# A nanobody against a YCII-related domain, trial by trial

The surface this nanobody covers is a helical stretch, mixing charged and nonpolar side chains, together with a nearby strand and loop. It belongs to a YCII-related domain-containing protein from Actinomycetes. All structures and changes in binding described here are computed, and none has been checked by measurement.

Target: MATFAVTYTYSDATTAGRDEHRPRHVEFLKSVFEEGLLVKSGPFGPEEAPGALLIIKGENKVEVETLMNRDPFHQNNLIDQREIRQWNIFFGADQN

Starting nanobody: EVQLVESGGGLVQAGGSLRLSCVASGITLSDDYNAWYRQPPGNERDWVATIYGGKTHYADSVKGRFTVSRDNAKNTLYLQMNSLEPEDTATYYCWDQDNFIWGQGTLVTVSS

Folding the sequences together gives this model.
């Protein structure tokens, strides 16, 4: 099972829509975390362009794409750009 | 023992004002994404206002009339509601994103 870096880029135009769907979005992420597939996630800091980083486990990119398509933010067109890239951990691979 | 408890709801005439409070226990609000939602009778929960990192955002229907704020010393989230309209009638809930927890709600009824 490989590790993937998923990044979201948001625009200001979707701030209201993201707030409307945020409880369902967080519920989705909680379910992925409880399945053991979400390693870490969070929004970028307030001084950065709006977005988020999610660290997801999957067998391949297509599987991760299929999983992340279930995100209510994706389903409601609230993500300007989503990138999914395999991430090979050099430091910190083994620990919490 | 982690909970959010809303208060300050009640019956108010159109044009009036109310201030809602949401007191957190077992968690700290100071760095969290916090928001107010409302559920009109027979409808889904709608987003009202958000505070995160000192920034605030409002639904178009309440912009200019409602103000969200947070008092970190009291671990309390507030919603000041002015120029209330009958359409503002709903149960108001506070929400904490980091702990995925809702309050039990406080009913606001605006009569004409």
């Amino acid at each position: 099972m490989a590790t993937f870096a998923v990044t979201y880029t948001y625009s200001d135009a979707t701030t209201a829509g993201r707030d409307e769907h945020r409880p369902r979005h967080v519920e989705f992420l909680k379910s992925v975390f409880e399945e053991g597939l979400l390693v870490k996630s969070g929004p970028f800091g307030p001084e950065e362009a709006p977005g988020a980083l999610l660290i997801i486990k999957g067998e391949n990119k297509v599987e991760v794409e299929t999983l992340m398509n279930r995100d209510p933010f994706h389903q409601n067109n609230l993500i300007d750009q989503r990138e999914i890239r395999q991430w090979n951990i050099f430091f910190g691979a083994d620990q919490n | 023992e982690v909970q959010l408890v809303e208060s300050g709801g009640g019956l108010v005439q159109a044009g009036g004002s109310l201030r809602l409070s949401c007191v957190a226990s077992g968690i700290t609000l100071s760095d969290d994404y916090n928001a107010w939602y409302r559920q009109p009778p027979g409808n889904e929960r709608d987003w009202v206002a958000t505070i995160y990192g000192g920034k605030t955002h409002y639904a178009d229907s309440v912009k200019g009339r409602f103000t969200v704020s947070r008092d970190n010393a009291k671990n309390t989230l507030y919603l000041q509601m002015n120029s209330l309209e009958p359409e503002d009638t709903a149960t108001y809930y506070c929400w904490d994103q980091d702990n995925f927890i809702w309050g039990q709600g406080t009913l606001v009824t605006v009569s004409s």

Numbering runs sequentially along each chain, without an antibody scheme. Substitutions are always in the binder, and each trial is compared with the baseline, the best design so far. Initially, the binder's framework residues Tyr37, Trp47 and Trp102 join its three CDR loops in covering the target between Thr15 and Lys30.

## Trial 1

In CDR1, Tyr33 hydrogen-bonds to target Asp19 and Arg22; in CDR3, Phe100 rests against target Val26 and Lys30. What follows from Y33R with F100Q?

Prediction: The pair comes out far behind, and the complex cannot be modelled reliably. Both aromatic rings go at once, so neither loss can be singled out.

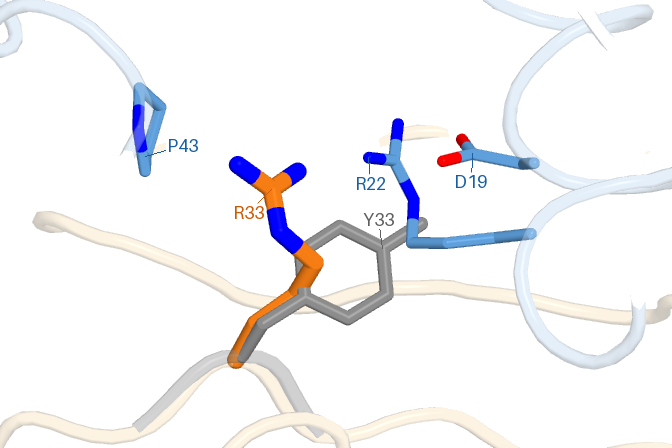
Y33R, overlaid on the earlier pose near target Asp19, Arg22 and Pro43, with the old side chain gray, the new one orange and target residues blue. Throughout, dashed lines are the polar contacts of just the one model drawn; some don't hold up in repeat predictions, and the text doesn't count them.

## Trial 2

In CDR2, Thr50 lies against target Asp19 and His57 against target Thr15. How does the binder fare with T50I and H57Y, plus Y33L and F100M?

Prediction: It is a far poorer predicted binder, with no dependable placement. Leucine and isoleucine cannot hydrogen-bond to Asp19 through their side chains, which may contribute.

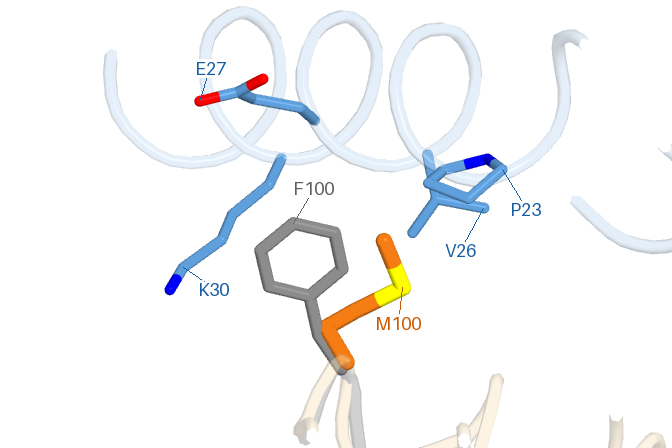
F100M, overlaid on the earlier pose beside target Pro23, Val26, Glu27 and Lys30.

## Trial 3

Y33M puts a flexible, nonpolar chain beside target Asp19 and Arg22, while K55G removes a CDR2 lysine that grazes target Pro46. What is their effect?

Prediction: They are expected to hurt badly, and the binder's position becomes uncertain. Since Lys55 makes little contact, losing Tyr33 is the likelier cause.

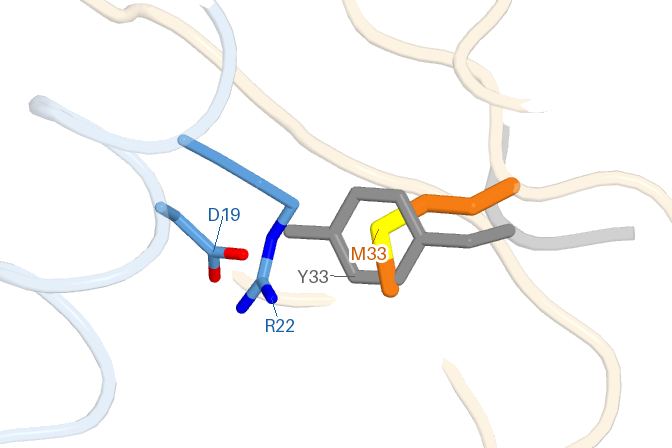
Y33M with target Asp19 and Arg22.

## Trial 4

Trp95 in CDR3 spreads across target Arg22, Pro23 and Val26. What does W95I do?

Prediction: It comes out behind. Ile95 keeps no lasting hold on the target, although binder Tyr52 now meets Pro46. Isoleucine is hydrophobic too, but seems too short to cover what the broad indole ring does.

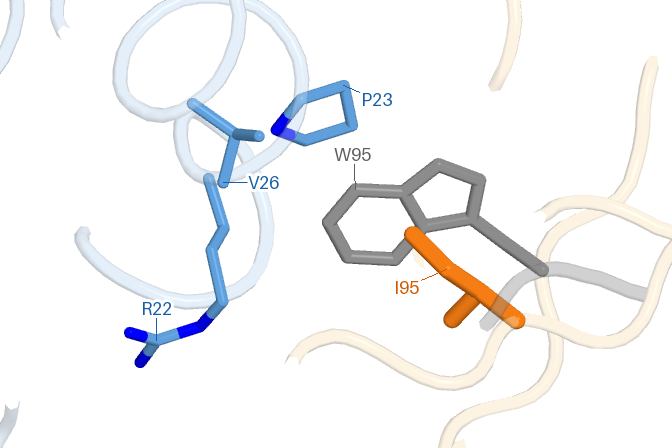
W95I with target Arg22, Pro23 and Val26.

## Trial 5

Asp31 in CDR1 makes no steady contact, Tyr52 in CDR2 brushes target Pro43, His57 meets Thr15, and Gln97 in CDR3 lies along Arg22 and Val26. What about D31N, Y52W, H57N and Q97A together?

Prediction: This is a better predicted binder, and all four substitutions enter the baseline. Trp52 covers target Pro43, Gly45 and Pro46, and binder Lys55 gains a hydrogen bond to the Pro46 backbone. Asn57 and Ala97 touch only lightly, and Asn31 stays out of contact. A large ring plausibly suits the proline-rich patch, though no substitution is isolated.

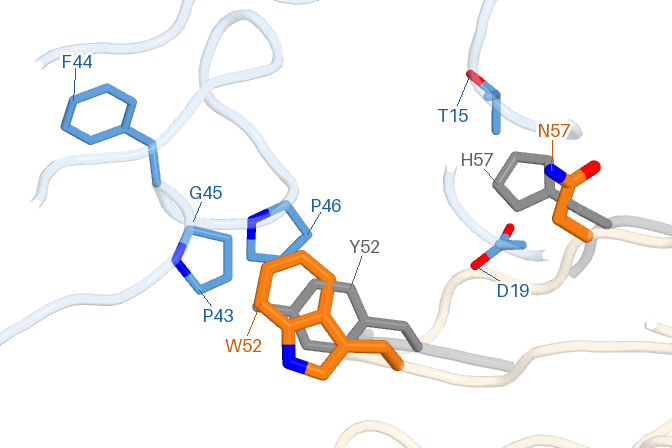
Y52W and H57N with target Thr15, Asp19 and Pro43 through Pro46.

## Trial 6

In this baseline, Thr50 both touches and hydrogen-bonds to target Asp19. Where does T50A leave the design?

Prediction: Behind the baseline. Alanine hardly reaches Asp19, and the Lys55 hydrogen bond also disappears. Binder Tyr33 settles against Asp19 and binder Glu44 forms a salt bridge with target Arg24, but these apparently do not repay the lost hydroxyl.

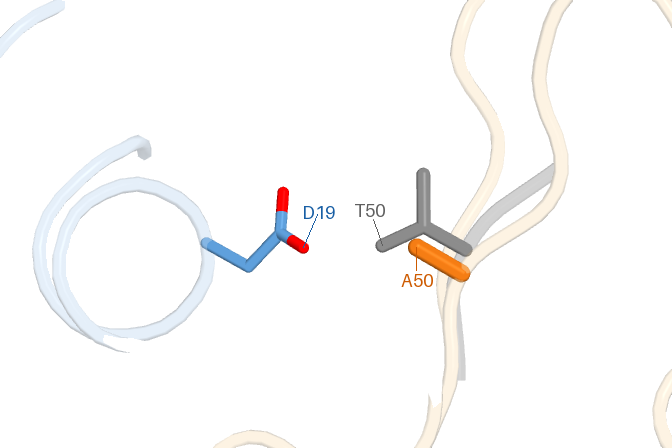
T50A with target Asp19.

## Trial 7

Y33N puts a small polar amide where tyrosine bonds to target Asp19 and Arg22. How does it compare?

Prediction: It is expected to hurt greatly. Asn33 makes neither hydrogen bond and only skims Arg22, while binder Phe100 loses target Lys30. Polarity without the ring's reach and surface seems insufficient.

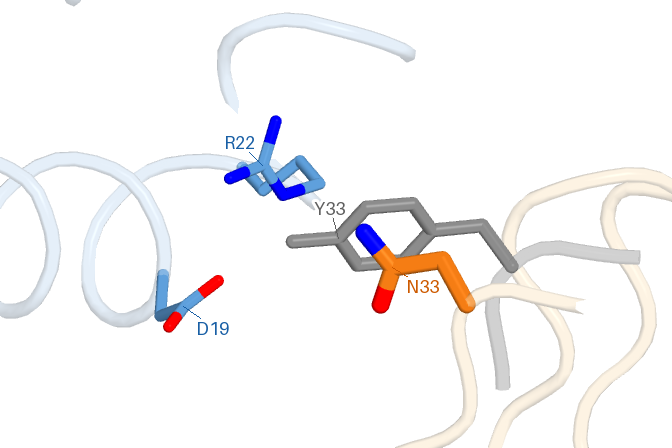
Y33N with target Asp19 and Arg22.

## Trial 8

Ala97 brushes target Val26, and Phe100 now lies against Val26, Glu27 and Lys30. What comes of A97G with F100Y?

Prediction: The result is a poorer predicted binder. Gly97 still grazes Val26, and Tyr100 retains only Val26. Glycine may loosen CDR3, or the added hydroxyl may shift the ring.

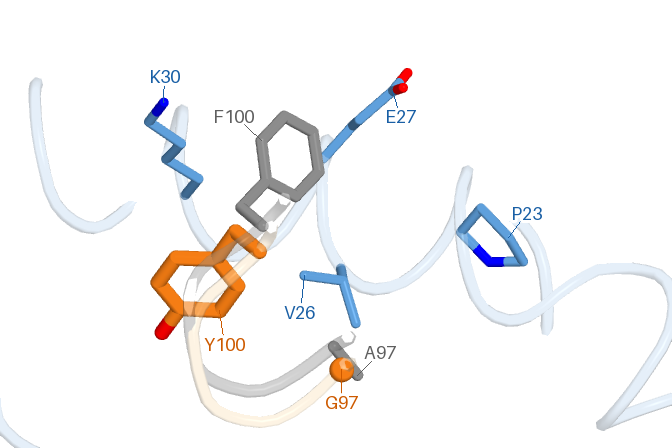
F100Y and A97G with target Pro23, Val26, Glu27 and Lys30.

## Trial 9

T50R places a positive charge at the contact with target Asp19, and W52Y restores tyrosine by Pro43, Gly45 and Pro46. How does the combination do?

Prediction: It falls far behind. Arg50 forms a salt bridge with Asp19, but Tyr52 holds only Pro43. Crowding by arginine and reduced loop coverage could each outweigh the charge pair.

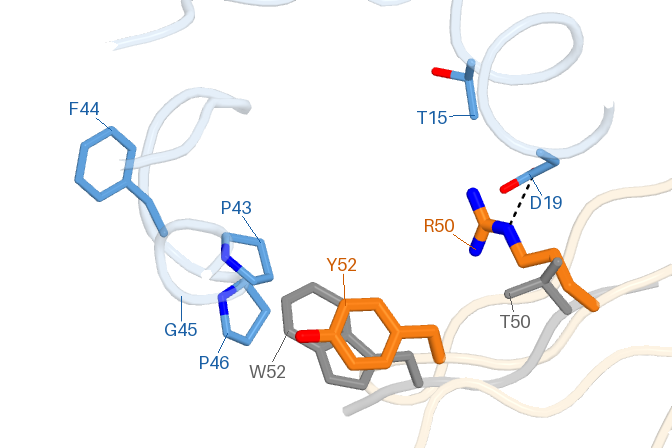
W52Y and T50R with target Thr15, Asp19 and Pro43 through Pro46.

## Trial 10

Gly53 in CDR2 just reaches target Pro46, as Ala97 does Val26. What happens with G53P and A97I?

Prediction: They are expected to hurt considerably. Ile97 fits against Arg22 and Val26, but Pro53 leaves the target, Trp52 loses Gly45 and Pro46, and Lys55 loses its hydrogen bond. Proline's restricted backbone probably reshapes CDR2.

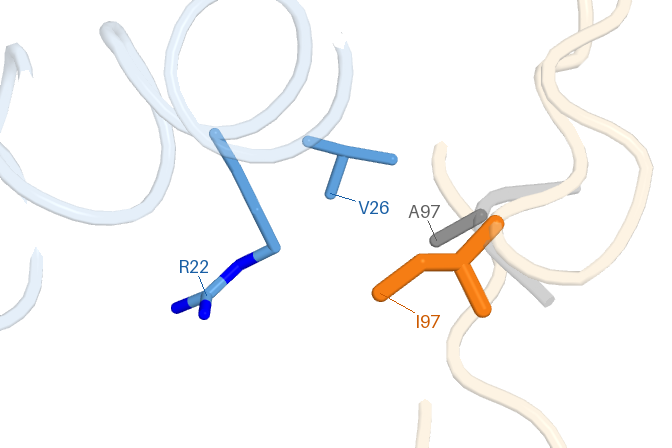
A97I with target Arg22 and Val26.

## Trial 11

F100Y alone adds a hydroxyl to the ring facing target Val26, Glu27 and Lys30. What difference does it make?

Prediction: It comes out about level, and the baseline keeps phenylalanine. Tyr100 holds Val26 and Lys30, though not Glu27. This suggests that the setback in trial 8 involves A97G, alone or in combination.

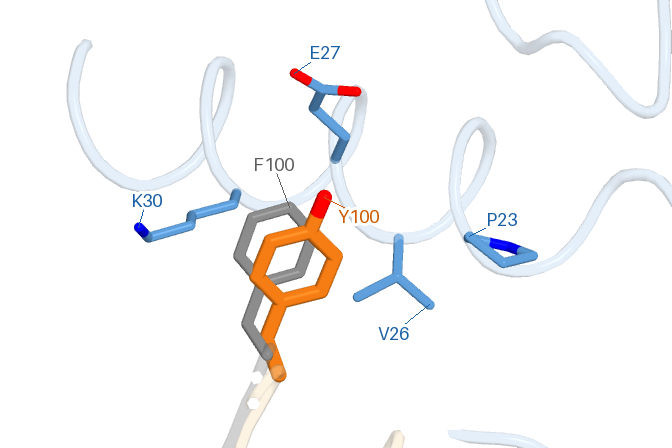
F100Y with target Pro23, Val26, Glu27 and Lys30.

## Trial 12

Asn34 in CDR1 has no regular target partner, while Asn57 lightly touches target Thr15 and Asp19. What do N34L and N57D bring?

Prediction: They come out behind. Leu34 remains out of contact, and Asp57 sets a negative charge close to Asp19, making repulsion the likely explanation.

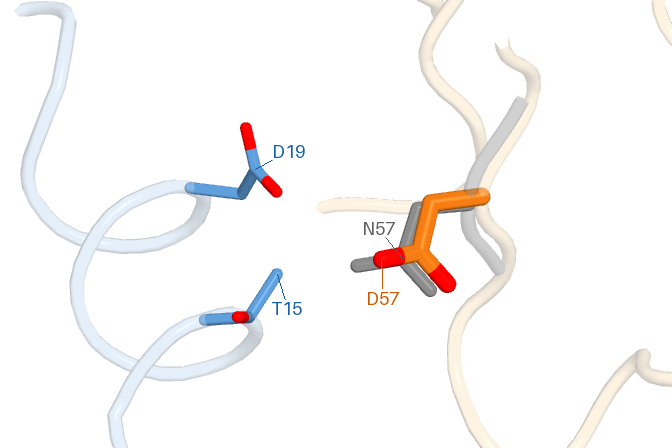
N57D with target Thr15 and Asp19.

## Trial 13

Tyr33 and Trp95 both meet target Arg22, Lys55 bonds to the Pro46 backbone, and Asn57 skims Thr15 and Asp19. How do Y33R, K55P, N57H and W95T fare?

Prediction: They give a much poorer predicted binder, with no trustworthy arrangement on the target. Removing both rings around Arg22 may be the main cost.

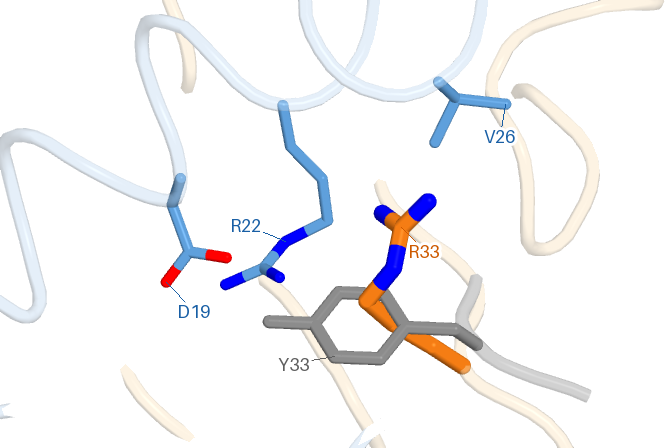
Y33R, overlaid on the earlier pose near target Asp19, Arg22 and Val26.

## Trial 14

T50H offers target Asp19 an imidazole ring in place of threonine's hydroxyl. What is the outcome?

Prediction: It lands far behind. His50 still hydrogen-bonds to Asp19, but binder Trp47 loses target Glu20 and Phe100 loses Lys30. The bulkier side chain may nudge the whole binder out of position.

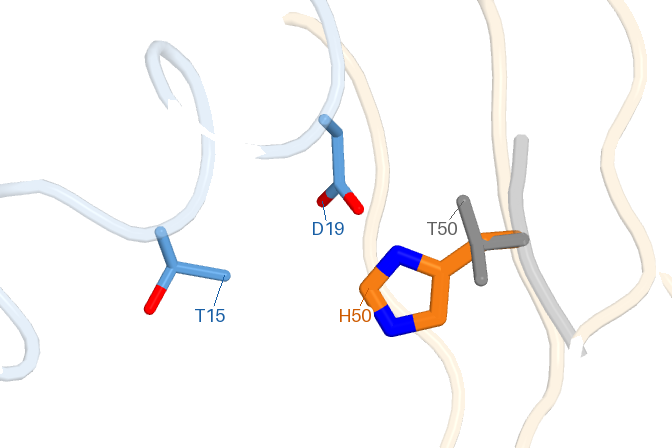
T50H with target Thr15 and Asp19.

## Trial 15

Tyr33 and Thr50 share target Asp19, Lys55 holds Pro46, and Phe100 covers Val26, Glu27 and Lys30. What results from Y33D, T50R, K55R and F100P?

Prediction: The set is expected to hurt severely, and no convincing complex emerges. Asp33 could repel Asp19 and proline could distort CDR3, but these effects cannot be separated.

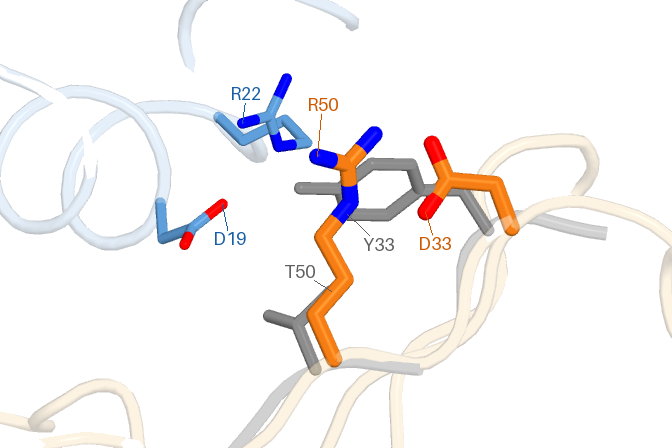
T50R and Y33D with target Asp19 and Arg22.

## Trial 16

Y33Q and T50I alter the partners of target Asp19, while W95N and F100W alter the rings against Val26. How does this design compare?

Prediction: It is a far poorer predicted binder, without a settled binding mode. Tyr33, Thr50 and Trp95 are each costly to replace alone, so little is learned about Trp100.

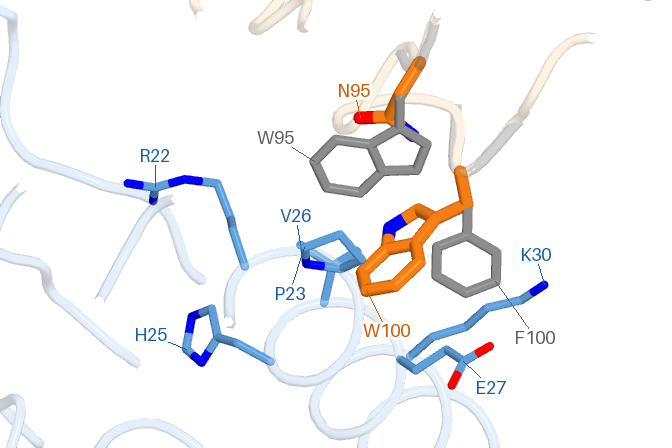
F100W and W95N, overlaid on the earlier pose near target Arg22, Pro23, Val26 and Lys30.

## Trial 17

Y33H puts a smaller polar ring at the contact with target Asp19 and Arg22, and N57D changes the amide near Thr15 and Asp19. What do they do together?

Prediction: They come out far behind, leaving the binder's placement unresolved. Histidine may lack tyrosine's reach, compounding the suspected repulsion from Asp57.

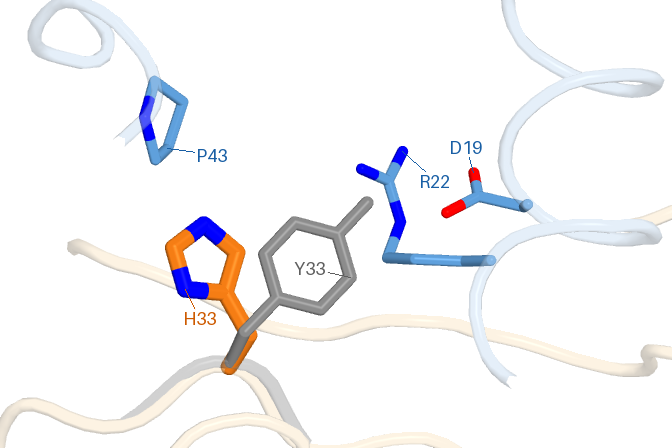
Y33H, overlaid on the earlier pose near target Asp19, Arg22 and Pro43.

## Trial 18

Neither Ser30 nor Asn34 in CDR1 steadily touches the target. What is the effect of S30A with N34L?

Prediction: The pair comes out ahead and joins the baseline. Both positions stay out of contact, while binder Tyr33 now also lies against target Asp19. A subtle adjustment of CDR1 is possible, but the contacts do not establish the cause.

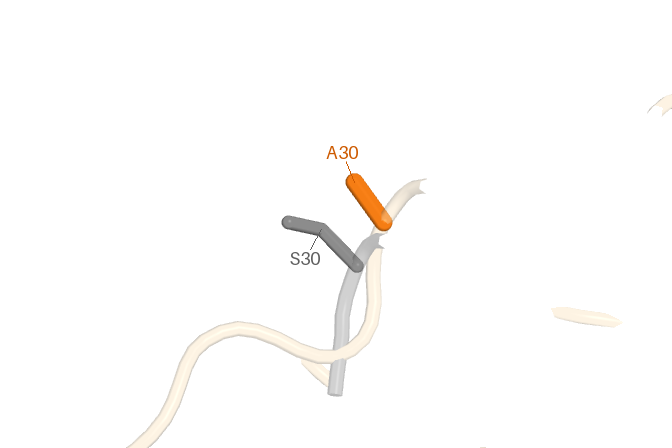
S30A, with no target residue close enough to draw.

## Trial 19

Gly53 makes only glancing contact with target Pro46. What does G53F do there?

Prediction: It is expected to help, and it is kept. Phe53 rests against Pro46, while binder Tyr33 gives up its extra packing with Asp19 but keeps its hydrogen bonds. Aromatic rings pair well with proline, which probably explains the gain.

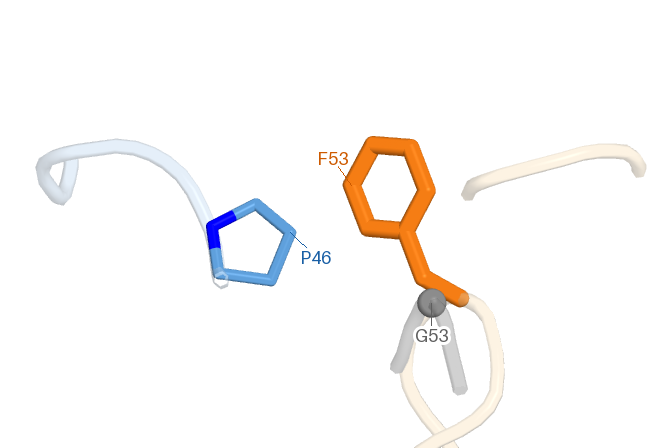
G53F with target Pro46.

## The resulting design

The best design overall carries S30A, D31N, N34L, Y52W, G53F, H57N and Q97A. It is a far better predicted binder than the starting nanobody, and its interface is modelled with confidence.

Final nanobody: EVQLVESGGGLVQAGGSLRLSCVASGITLANDYLAWYRQPPGNERDWVATIWFGKTNYADSVKGRFTVSRDNAKNTLYLQMNSLEPEDTATYYCWDADNFIWGQGTLVTVSS

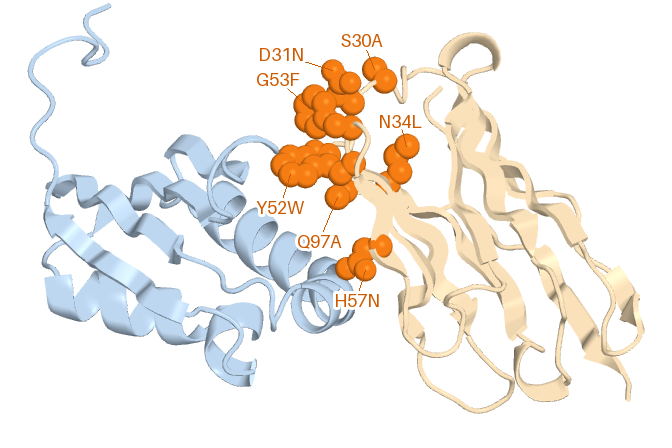
The whole final complex, with the target pale blue, the binder pale orange and side chains that differ from the start as orange spheres.

## What this target wants

At target Asp19 and Arg22, the predictions favor binder Tyr33, with its long reach and hydrogen bonds, and a small hydroxyl-bearing Thr50. Along Arg22, Pro23, Val26 and Lys30, they favor broad rings: Trp95, and phenylalanine or tyrosine at 100. Framework Tyr37, Trp47 and Trp102 complete the contact with the helical stretch, though they are never varied.

Around target Pro43, Gly45 and Pro46, the favored arrangement is aromatic cover from binder Trp52 and Phe53, with Lys55 bonding to the backbone.

The predictions argue against replacing Tyr33, shrinking Trp95, or making Thr50 bulkier or stripping its hydroxyl. On evidence from combined substitutions only, they also disfavor a negative charge at 57, proline at 53 and glycine at 97.